The target is a tellurite resistance methyltransferase TehB-like domain-containing protein from Gammaproteobacteria.

Target sequence: MAEHVESPPAPAQLLEQFLPQLLATVELGEFVDLACGAGQNGLLLAQHGARVCFADRNEEALQRCQTAIERLPTAQQVGIRERVRYWPVDLEVEGENPLAGQSFAAVLVFRYLHRPLIPFLKQTIKPGGLLVYETFTVANRQFGRPNNERFLLQPGELGSWFADWQILHSEELLEQQPVPRAVAQLVARKPG

Starting antibody Fv, numbered sequentially along each chain: VH: QVQLQQPGAELVKPGASVKVSCKASGYTFTSRKMYWVKQRPGQGLEWIGRIYPGDGEANYNQKFKGKATLTVDKSSSTAYMQLSSLTSEDSAVYYCAIGKLLGWNSLAYWGQGTSVTVSS VL: DIVMTQSQKFMSTSVGDRVSVTCKASQNINSLVAWYQQKPGQSPKALIYSASSRHSGVPDRFTGSGSGTDFTLTISNVQSEDLAEYFCQQDYSTSLTFGAGTKLELK

In silico complex, binder last:
């Protein structure tokens, strides 16, 4: 990800589309931005009052999240500093639940896929909590990387994993603008 | 291990400029902002400014705007502070400092300081 | 700017004593205070961040406390190597400010 340091990427449009539902969930508990990279998605929610955990194995990425917060006006920055935490974590450790002991009101997953994590995602979300998930499908090969099927969703696969949840949004789409890509999108609420 | 190397001393004349270096090693230079701090003999510590080495953005204590200019050279992992129009009030020890990863604005690692002496 | 006031410039102590260095902020800064130790001829050494968290390698006898406007660095069982100057710093504003320092001296 060759992102300019002083100009973080925009939050995902899917998050902005479902922002009212996410904000209605804030009182349920902490949100997590899994494999957060520069943290633009979690920061959107933190700026709207959510408690957010930024999770990534790369501590330099987590530092970029903190730097983005540091560059906010002091009054806004201080409130957000009290609502965020940074979690250096390897989500791909074999034979273990990397989310053990964690419980989240919402989980955000963007441009990340590790199939063994899916049962643990379902477990870590509180009843009534939300999942927002968007990542590349096999159709994205026509546009470049990623190429490895490990990192690409099969048709219908994302939705199938959460078929027992309340589906608020489920689409597979090709976008040409701003950059060509093929993605699957899911917004789902855990029953109970 | 994190190291910040500064020259030990600079002797300069009133009205001149001086450029103090801070060579960083042991961490990713562009990942952490760098602070500069002034300490006159028998006096406390005074923040001069900070610079984000990734894009070169600098923010200054209002007292030092026009006096100090902060820059970086990413290729050599070196930060610079230039002090202009030097007077005896600028004679001090100048430190560069950084925080630990995720440490906000607390200054975990300090250079050994550069003693700038403005001699008439 | 947020003024950080260390009301005592000097404090006398003996090895084995318990001493408390105080720092008052001119406004509520939550728990966003750091503490530094400086010995003659040396650069400052970080001790405490976020009012009460110790940096790695800092002995347990150094404890920080307080929130809001009033903060304290306590040194229990003072050792001879603890005779130094101590500065507080607010981490609340992007315009950092330091206390004027408290010099701990042997009786």
């Amino acid at each position: 990800m060759a992102e300019h340091v002083e100009s973080p990427p925009a939050p995902a449009q899917l998050l902005e589309q479902f922002l009212p539902q996410l904000l209605a969930t804030v009182e349920l508990g902490e949100f997590v931005d899994l494999a957060c990279g520069a943290g633009q998605n979690g920061l959107l929610l933190a700026q709207h009052g959510a408690r957010v955990c930024f999770a990534d194995r790369n501590e330099e990425a987590l530092q970029r999240c903190q730097t983005a917060i540091e560059r906010l006006p002091t009054a806004q920055q201080v409130g957000i500093r009290e609502r965020v935490r940074y979690w250096p974590v390897d989500l791909e450790v074999e034979g273990e639940n990397p989310l053990a002991g964690q419980s989240f009101a919402a989980v955000l997953v963007f441009r990340y896929l590790h199939r063994p994590l899916i049962p643990f995602l379902k477990q870590t979300i509180k009843p009534g909590g939300l999942l927002v998930y968007e990542t590349f499908t096999v159709a994205n090969r026509q546009f470049g990387r990623p190429n490895n099927e490990r990192f690409l969703l099969q048709p219908g696969e994302l939705g199938s994993w959460f078929a027992d949840w309340q589906i608020l949004h489920s689409e597979e789409l090709l976008e040409q603008q701003p950059v060509p890509r093929a993605v699957a999108q899911l917004v789902a609420r855990k029953p109970g | 291990q994190v190291q910040l190397q500064q020259p030990g001393a600079e002797l300069v004349k009133p009205g001149a400029s001086v450029k103090v270096s801070c060579k960083a090693s042991g961490y990713t230079f562009t990942s952490r902002k760098m602070y500069w701090v002034k300490q006159r003999p028998g006096q406390g510590l005074e923040w001069i400014g900070r610079i984000y080495p990734g894009d070169g953005e600098a923010n200054y204590n209002q007292k030092f705007k026009g006096k100090a200019t902060l820059t970086v050279d990413k290729s050599s992992s070196t930060a610079y502070m230039q002090l202009s129009s030097l007077t005896s009030e600028d004679s001090a020890v100048y430190y560069c400092a950084i925080g630990k990863l995720l440490g906000w604005n607390s200054l975990a690692y300090w250079g050994q300081g550069t003693s700038v002496t403005v001699s008439s | 700017d947020i003024v950080m006031t260390q009301s005592q410039k000097f404090m006398s102590t003996s090895v084995g004593d318990r001493v408390s260095v105080t720092c008052k902020a001119s406004q509520n800064i939550n728990s966003l205070v750091a503490w530094y130790q400086q010995k003659p001829g040396q650069s400052p050494k970080a001790l405490i961040y976020s009012a009460s968290s110790r940096h790695s390698g800092v002995p347990d006898r150094f404890t920080g406390s307080g929130s809001g406007t009033d903060f304290t660095l306590t040194i229990s069982n003072v050792q001879s190597e603890d005779l130094a100057e101590y500065f507080c710093q607010q981490d609340y504003s992007t315009s950092l400010t330091f206390g004027a320092g408290t010099k701990l001296e042997l009786k």

All structures and binding effects described here are predicted by computation, and none has been measured.

The first design makes VH Y52R in CDR-H2, where Tyr52 rests against target Thr67 and Arg71. It is predicted to bind worse than the starting antibody, which remains the running best. The new arginine still reaches Thr67 but brings its positive charge close to Arg71, so repulsion is a likely cause. Elsewhere, VH Lys33 stops packing against target Glu70, and VH Leu102 loses its backbone hydrogen bond to target Gln63.

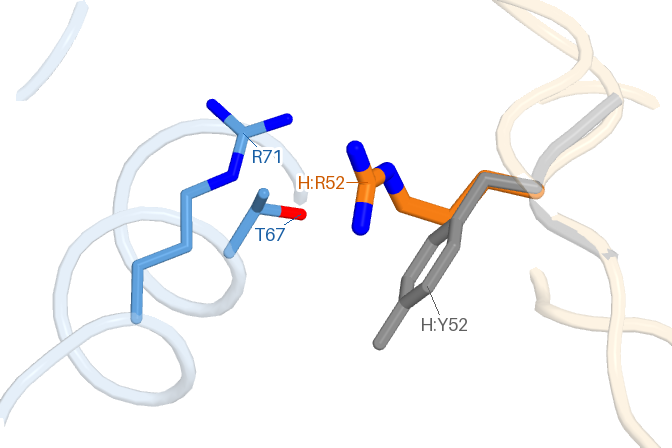
VH Y52R, with the old side chain in gray, the new one in orange, and target Thr67 and Arg71 in blue. The close-ups each come from a single predicted structure, whose polar contacts are dashed; only those that persist from model to model count as bonds in the text.

The next design pairs VH S31Y with VL Y92I. VH Ser31 in CDR-H1 touches target Glu60, and VL Tyr92 in CDR-L3 lies against target Val78. The pair is predicted to bind better and becomes the running best. VH Tyr31 spans target Glu60 and Arg64, VL Ile92 keeps the Val78 contact, and VH Trp104 gains a hydrogen bond to target Gln66. A ring can cover more helix surface than serine, and isoleucine is a natural partner for valine, but this comparison cannot divide the credit.

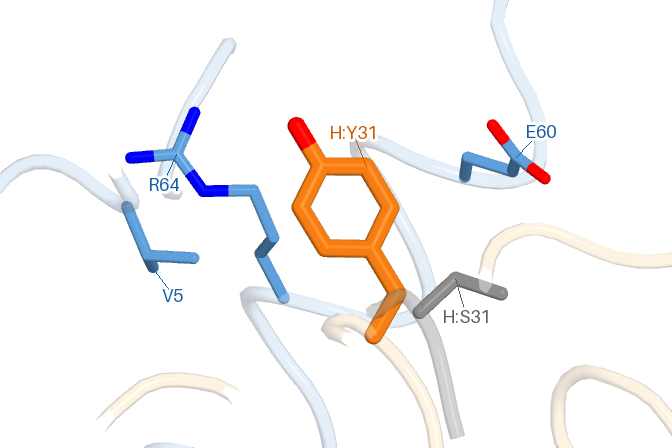
VH S31Y with target Val5, Glu60 and Arg64.

VH L102V shortens a CDR-H3 residue that sits among target Leu62, Gln63 and Tyr86 and makes a backbone hydrogen bond to Gln63. Predicted binding is far worse than for the running best. Valine holds no stable contact, and the neighboring VH Leu101 takes up Leu62 and Tyr86, while VH Trp104 loses its bond to target Gln66. Being shorter and branched next to the backbone, valine probably cannot fill the space as leucine does.

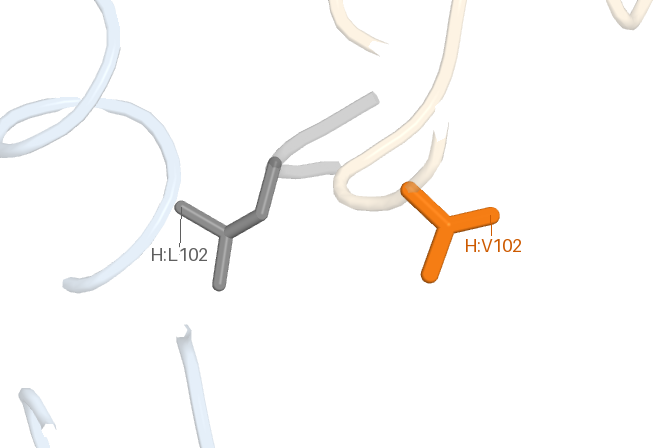
VH L102V, with no target residue near enough to be drawn.

In CDR-H2, VH G54D puts an acid in place of a glycine that only grazes target Val5. This design is predicted to bind better, and the mutation is carried forward. Asp54 forms a salt bridge with target Arg71, joining those from VH Asp55 and Glu57. Arginine can engage carboxylates from several directions, and the gain likely comes from surrounding its charge more fully.

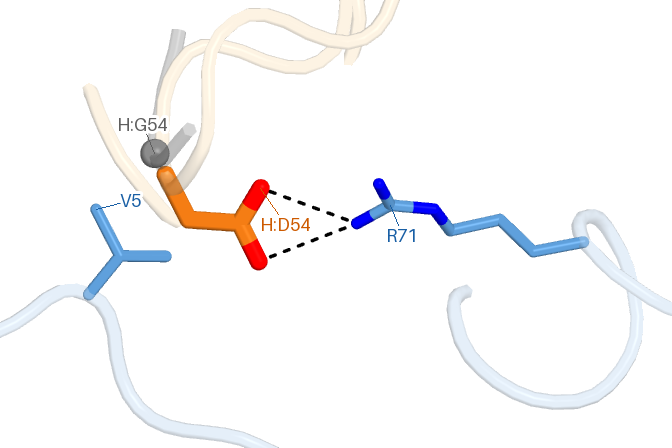
VH G54D with target Val5 and Arg71.

VH F29S removes a CDR-H1 ring that has no lasting contact with the target. The result is predicted to bind far worse. Ser29 just brushes target Glu60, which loses both a hydrogen bond from VH Thr28 and packing from VH Leu101. The bond from VH Trp104 to target Gln66 also goes, although VH Tyr31 gains one to target Arg64. Phenylalanine here usually points into the antibody domain and supports the loop, so the damage is probably indirect.

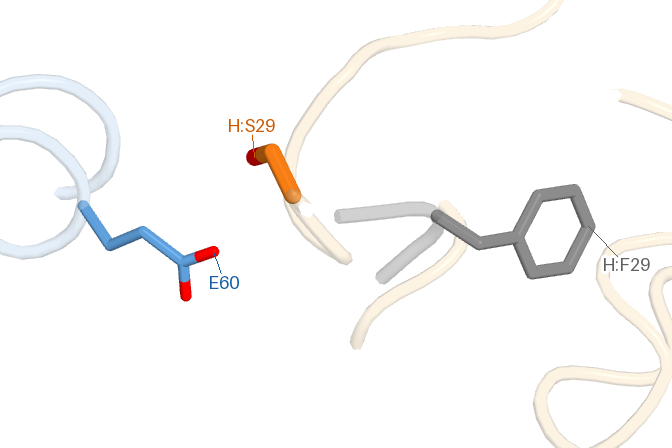
VH F29S with target Glu60.

VL L32Y/I92Y changes Leu32 in CDR-L1, which leans on target Arg81, and restores the original tyrosine in place of Ile92, which meets target Val78. It is predicted to bind about as well as the running best and is not adopted. VL Tyr32 lies against target Arg81 and Glu82 and hydrogen-bonds to the latter, whereas VL Tyr92 leaves Val78 and only skims Arg81. A gain at one position may be cancelling a loss at the other.

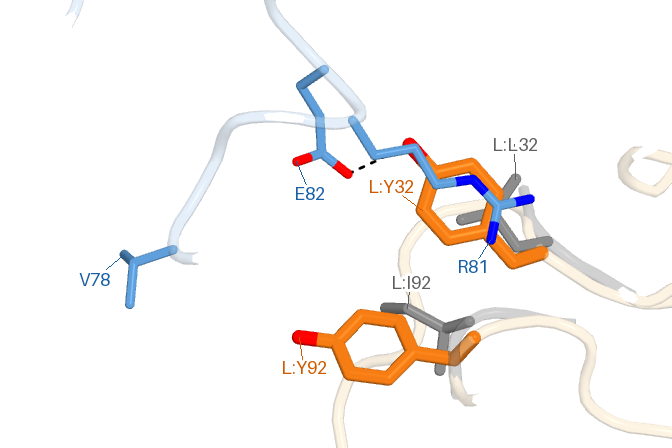
VL L32Y/I92Y with target Val78, Arg81 and Glu82.

VL I92Y then appears alone, again replacing the isoleucine that sits on target Val78. The design is predicted to bind worse. Tyrosine finds no steady partner, VL Leu32 comes away from target Arg81, and VH Trp104 loses its hydrogen bond to target Gln66. A compact aliphatic side chain seems to fit this spot better than a large ring, which suggests that Ile92 contributed to the earlier gain from the paired mutations.

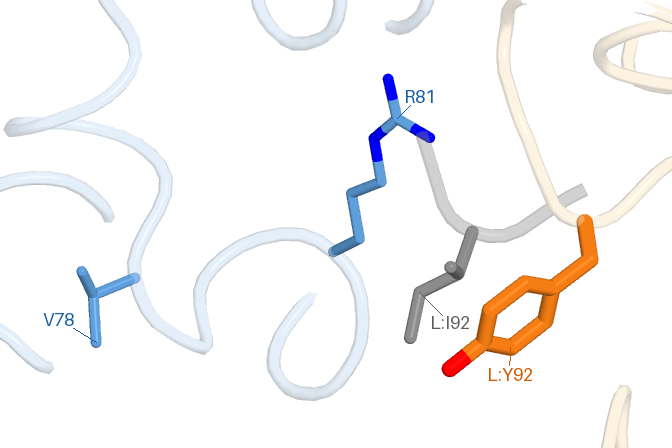
VL I92Y with target Val78 and Arg81.

VH D55F exchanges one of the acids salt-bridged to target Arg71 for an aromatic ring. Binding is predicted to be far worse. Phe55 makes only glancing contact with the arginine, which also loses its salt bridge to VH Asp54 and its packing against VH Tyr52. Rings can stack on arginine, but here the loss of charge and the added bulk appear to unsettle the surrounding CDR-H2 contacts.

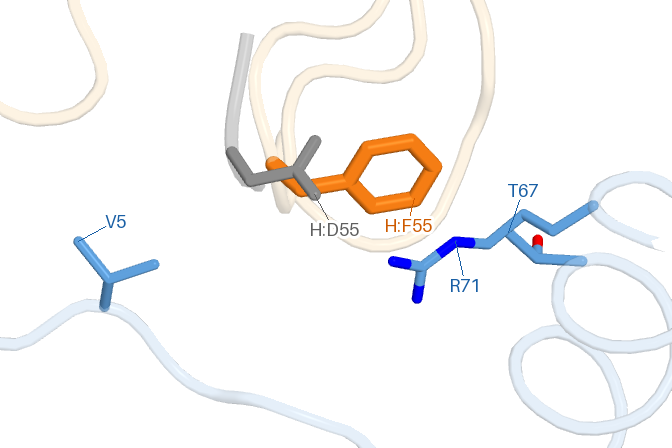
VH D55F with target Val5, Thr67 and Arg71.

Another design combines VH F29S with VL I92Y, replacing the phenylalanine that stays clear of the target and the isoleucine that touches target Val78. It is predicted to bind far worse than the running best. VL Tyr92 does reach Val78 this time, and VH Ser29 has no stable contact. Target Glu60 again loses VH Thr28 and Leu101, as it does with F29S alone, which fits a supporting role for the phenylalanine.

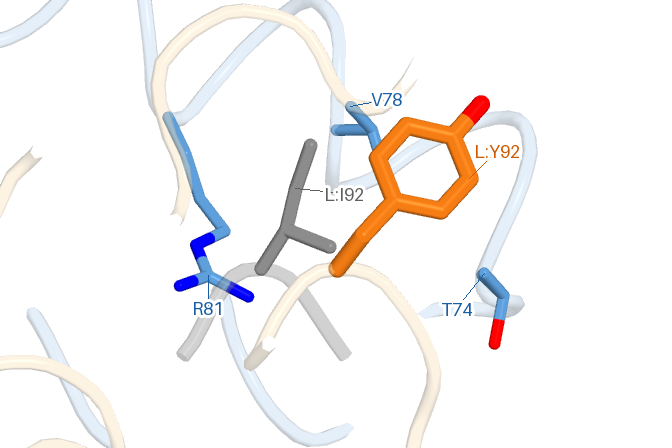
VL I92Y with target Thr74, Val78 and Arg81.

VL D91I alters a CDR-L3 aspartate that holds target Arg81 through both a salt bridge and a backbone hydrogen bond. The prediction is for much worse binding. Isoleucine keeps neither interaction, and the antibody shifts on the target. VH Trp104 lets go of target Gln66 and Ile69, while VH Arg32 picks up a salt bridge to target Glu60. The original charge pair probably helps set the orientation of the whole Fv, which a nonpolar side chain cannot do in the same way.

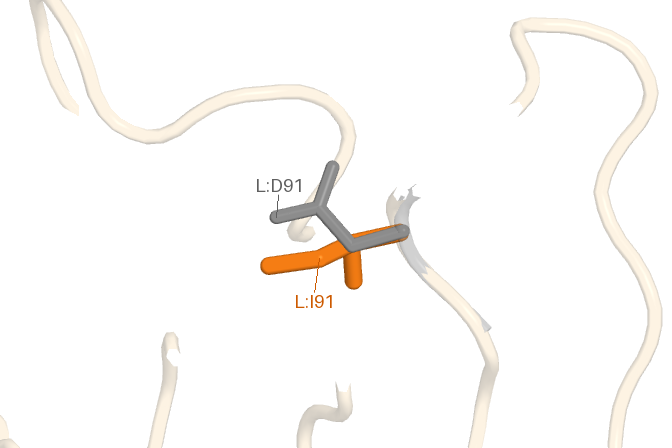
VL D91I, with no target residue within drawing range.

VL L32Y is next made by itself, replacing the leucine beside target Arg81 while VL Ile92 stays in place. Predicted to bind better, it becomes the running best. Tyr32 preserves the packing on Arg81 and adds a hydrogen bond to target Glu82. Tyrosine likely suits these neighbors because it offers a flat face to the arginine and a hydroxyl to the acid. In the earlier double mutant, I92Y apparently masks this benefit.

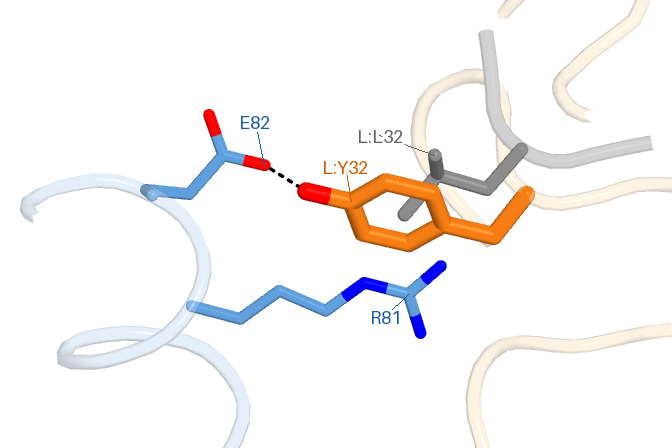
VL L32Y with target Arg81 and Glu82.

VH L102V is now joined by VL N30M. The leucine nestles against target Leu62, Gln63 and Tyr86, and the CDR-L1 asparagine hydrogen-bonds to target Glu82. Together the mutations are predicted to make binding far worse. VH Val102 again fails to engage, and VL Met30 trades the hydrogen bond for faint contact with target Val78 and Glu82. VH Leu101 moves from target Glu59 and Glu60 to Leu62. Since L102V is already very costly alone, the effect of the methionine is uncertain.

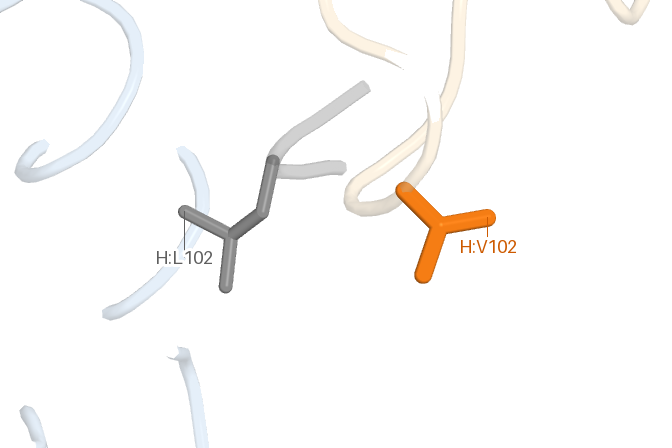
VH L102V, with no target residue close enough to show.

VH L101H/L102N makes two adjacent CDR-H3 leucines polar. Leu101 covers target Glu59, Glu60 and Gln63, and Leu102 covers target Leu62, Gln63 and Tyr86. This design is predicted to bind far worse. His101 contacts Glu59, Leu62 and Gln63, with a backbone hydrogen bond to the last, while Asn102 makes only a backbone hydrogen bond to target Gln66. The new polar contacts probably fail to repay the lost hydrophobic packing, though neither mutation can be blamed individually.

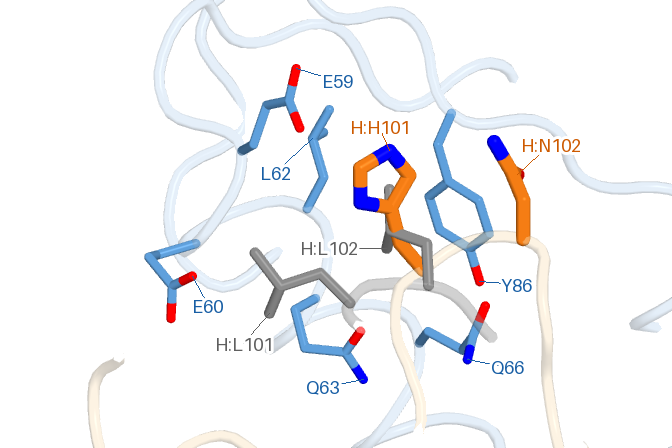
VH L101H/L102N with target Glu59, Glu60, Leu62, Gln63, Gln66 and Tyr86.

VH G103L adds a side chain to a CDR-H3 glycine that lightly touches target Gln63 and Gln66. Predicted binding is essentially unchanged, and the running best keeps its glycine. Leu103 merely brushes Gln66. Elsewhere, VL Tyr32 gains packing on target Glu82 and VH Tyr31 loses it on target Arg64. The position seems to have room for leucine but little surface for it to bury.

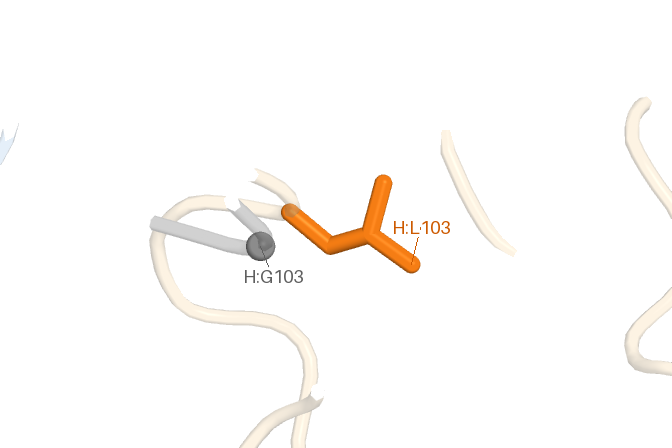
VH G103L, with no target residue near enough to appear.

VH L102I comes with VL N30P, replacing the leucine on target Leu62, Gln63 and Tyr86 and the asparagine bonded to target Glu82. The combination is predicted to bind much worse. VH Ile102 only grazes target Gln66, and VL Pro30, which cannot donate a hydrogen bond, has no stable contact. Isoleucine matches leucine in size but branches like valine, so its lost contacts suggest that shape matters as well as hydrophobicity. The proline may share responsibility for the outcome.

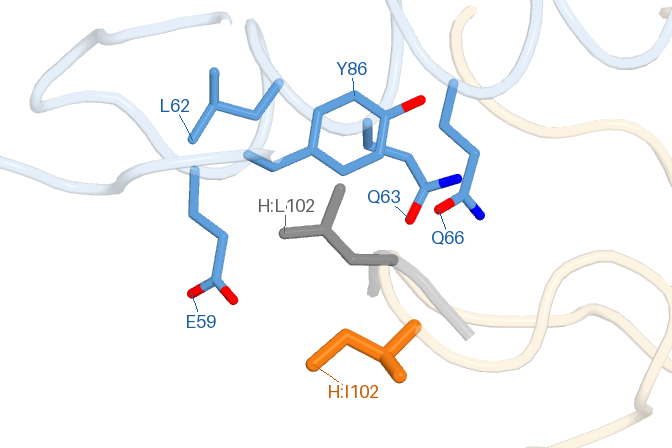
VH L102I with target Glu59, Leu62, Gln63, Gln66 and Tyr86.

VH L102N is paired with VL T94Y. The leucine again starts on target Leu62, Gln63 and Tyr86, while the CDR-L3 threonine has only marginal contact with target Glu70 and Gln77. This design is predicted to bind worse. VH Asn102 lies against target Arg85 and Tyr86, hydrogen-bonds to the Tyr86 backbone, and uses its own backbone to bond to target Gln66. VL Tyr94 finds no partner. The polar contacts may partly replace the leucine's packing, but the two mutations' effects cannot be separated.

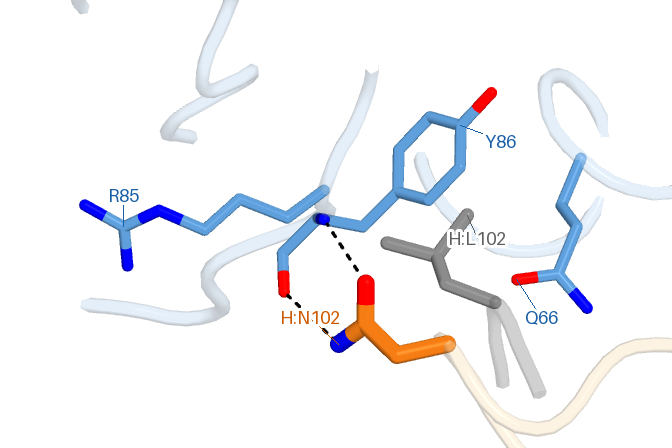
VH L102N with target Gln66, Arg85 and Tyr86.

VL Y32G removes the side chain that lies on target Arg81 and hydrogen-bonds to target Glu82. The antibody is predicted to bind far worse. Glycine scarcely reaches Arg81, and although VL Ile92 now touches that residue, VH Tyr31, Leu101 and Trp104 each lose an interaction. With tyrosine ahead of leucine and glycine far behind tyrosine, the position appears to reward both bulk and a hydrogen-bond donor.

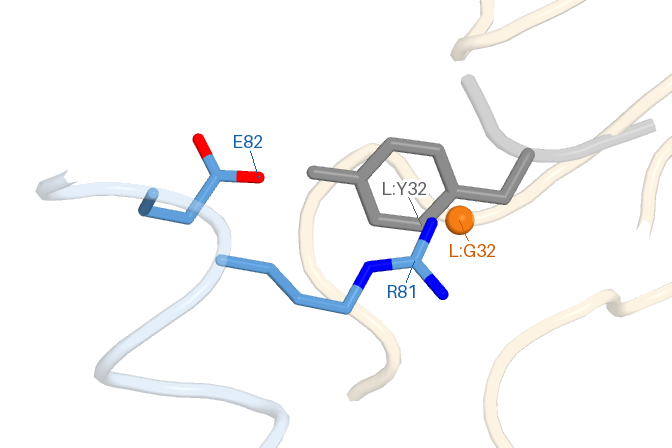
VL Y32G with target Arg81 and Glu82.

The best design overall carries VH S31Y/G54D and VL L32Y/Y92I. It is predicted to bind far better than the starting antibody, and its interface is modelled with confidence.

Final sequence: VH: QVQLQQPGAELVKPGASVKVSCKASGYTFTYRKMYWVKQRPGQGLEWIGRIYPDDGEANYNQKFKGKATLTVDKSSSTAYMQLSSLTSEDSAVYYCAIGKLLGWNSLAYWGQGTSVTVSS VL: DIVMTQSQKFMSTSVGDRVSVTCKASQNINSYVAWYQQKPGQSPKALIYSASSRHSGVPDRFTGSGSGTDFTLTISNVQSEDLAEYFCQQDISTSLTFGAGTKLELK

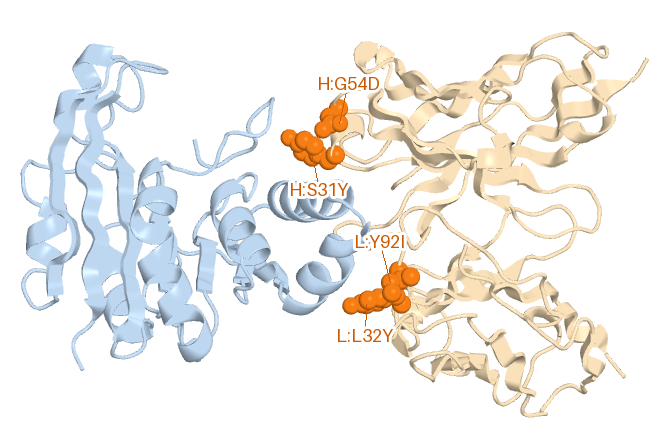
The final complex, with the target in pale blue, the binder in pale orange, and side chains that differ from the start as orange spheres.

On this largely helical site, the predictions favor a hydrophobic CDR-H3 flanked by acids that meet the target's arginines. VH position 102 is best as leucine, fitted against target Leu62, Gln63 and Tyr86, with VH Leu101 alongside. VH Trp104 spans target Gln66, Ile69, Glu70, Arg81 and Tyr86, and VH Lys33 pairs with Glu70, although no mutation tests either one. Target Arg71 is best served by VH Asp54, Asp55 and Glu57 together with the ring of VH Tyr52. Target Arg81 and Glu82 favor VL Asp91 and Tyr32, with VL Asn30 adding a hydrogen bond, and target Val78 prefers isoleucine to tyrosine at VL position 92. VH Tyr31 extends the interface to target Arg64, though its own contribution is not isolated.

The predictions disfavor a positive charge beside target Arg71, nonpolar replacements for VH Asp55 or VL Asp91, and removal of the side chain at VL position 32. Every design with valine, isoleucine or asparagine at VH position 102 is predicted to bind worse, though only valine is tested alone, and leucine at VH position 103 brings no expected gain. The predictions also favor keeping VH Phe29, which makes no steady contact with the target but appears to position residues that do.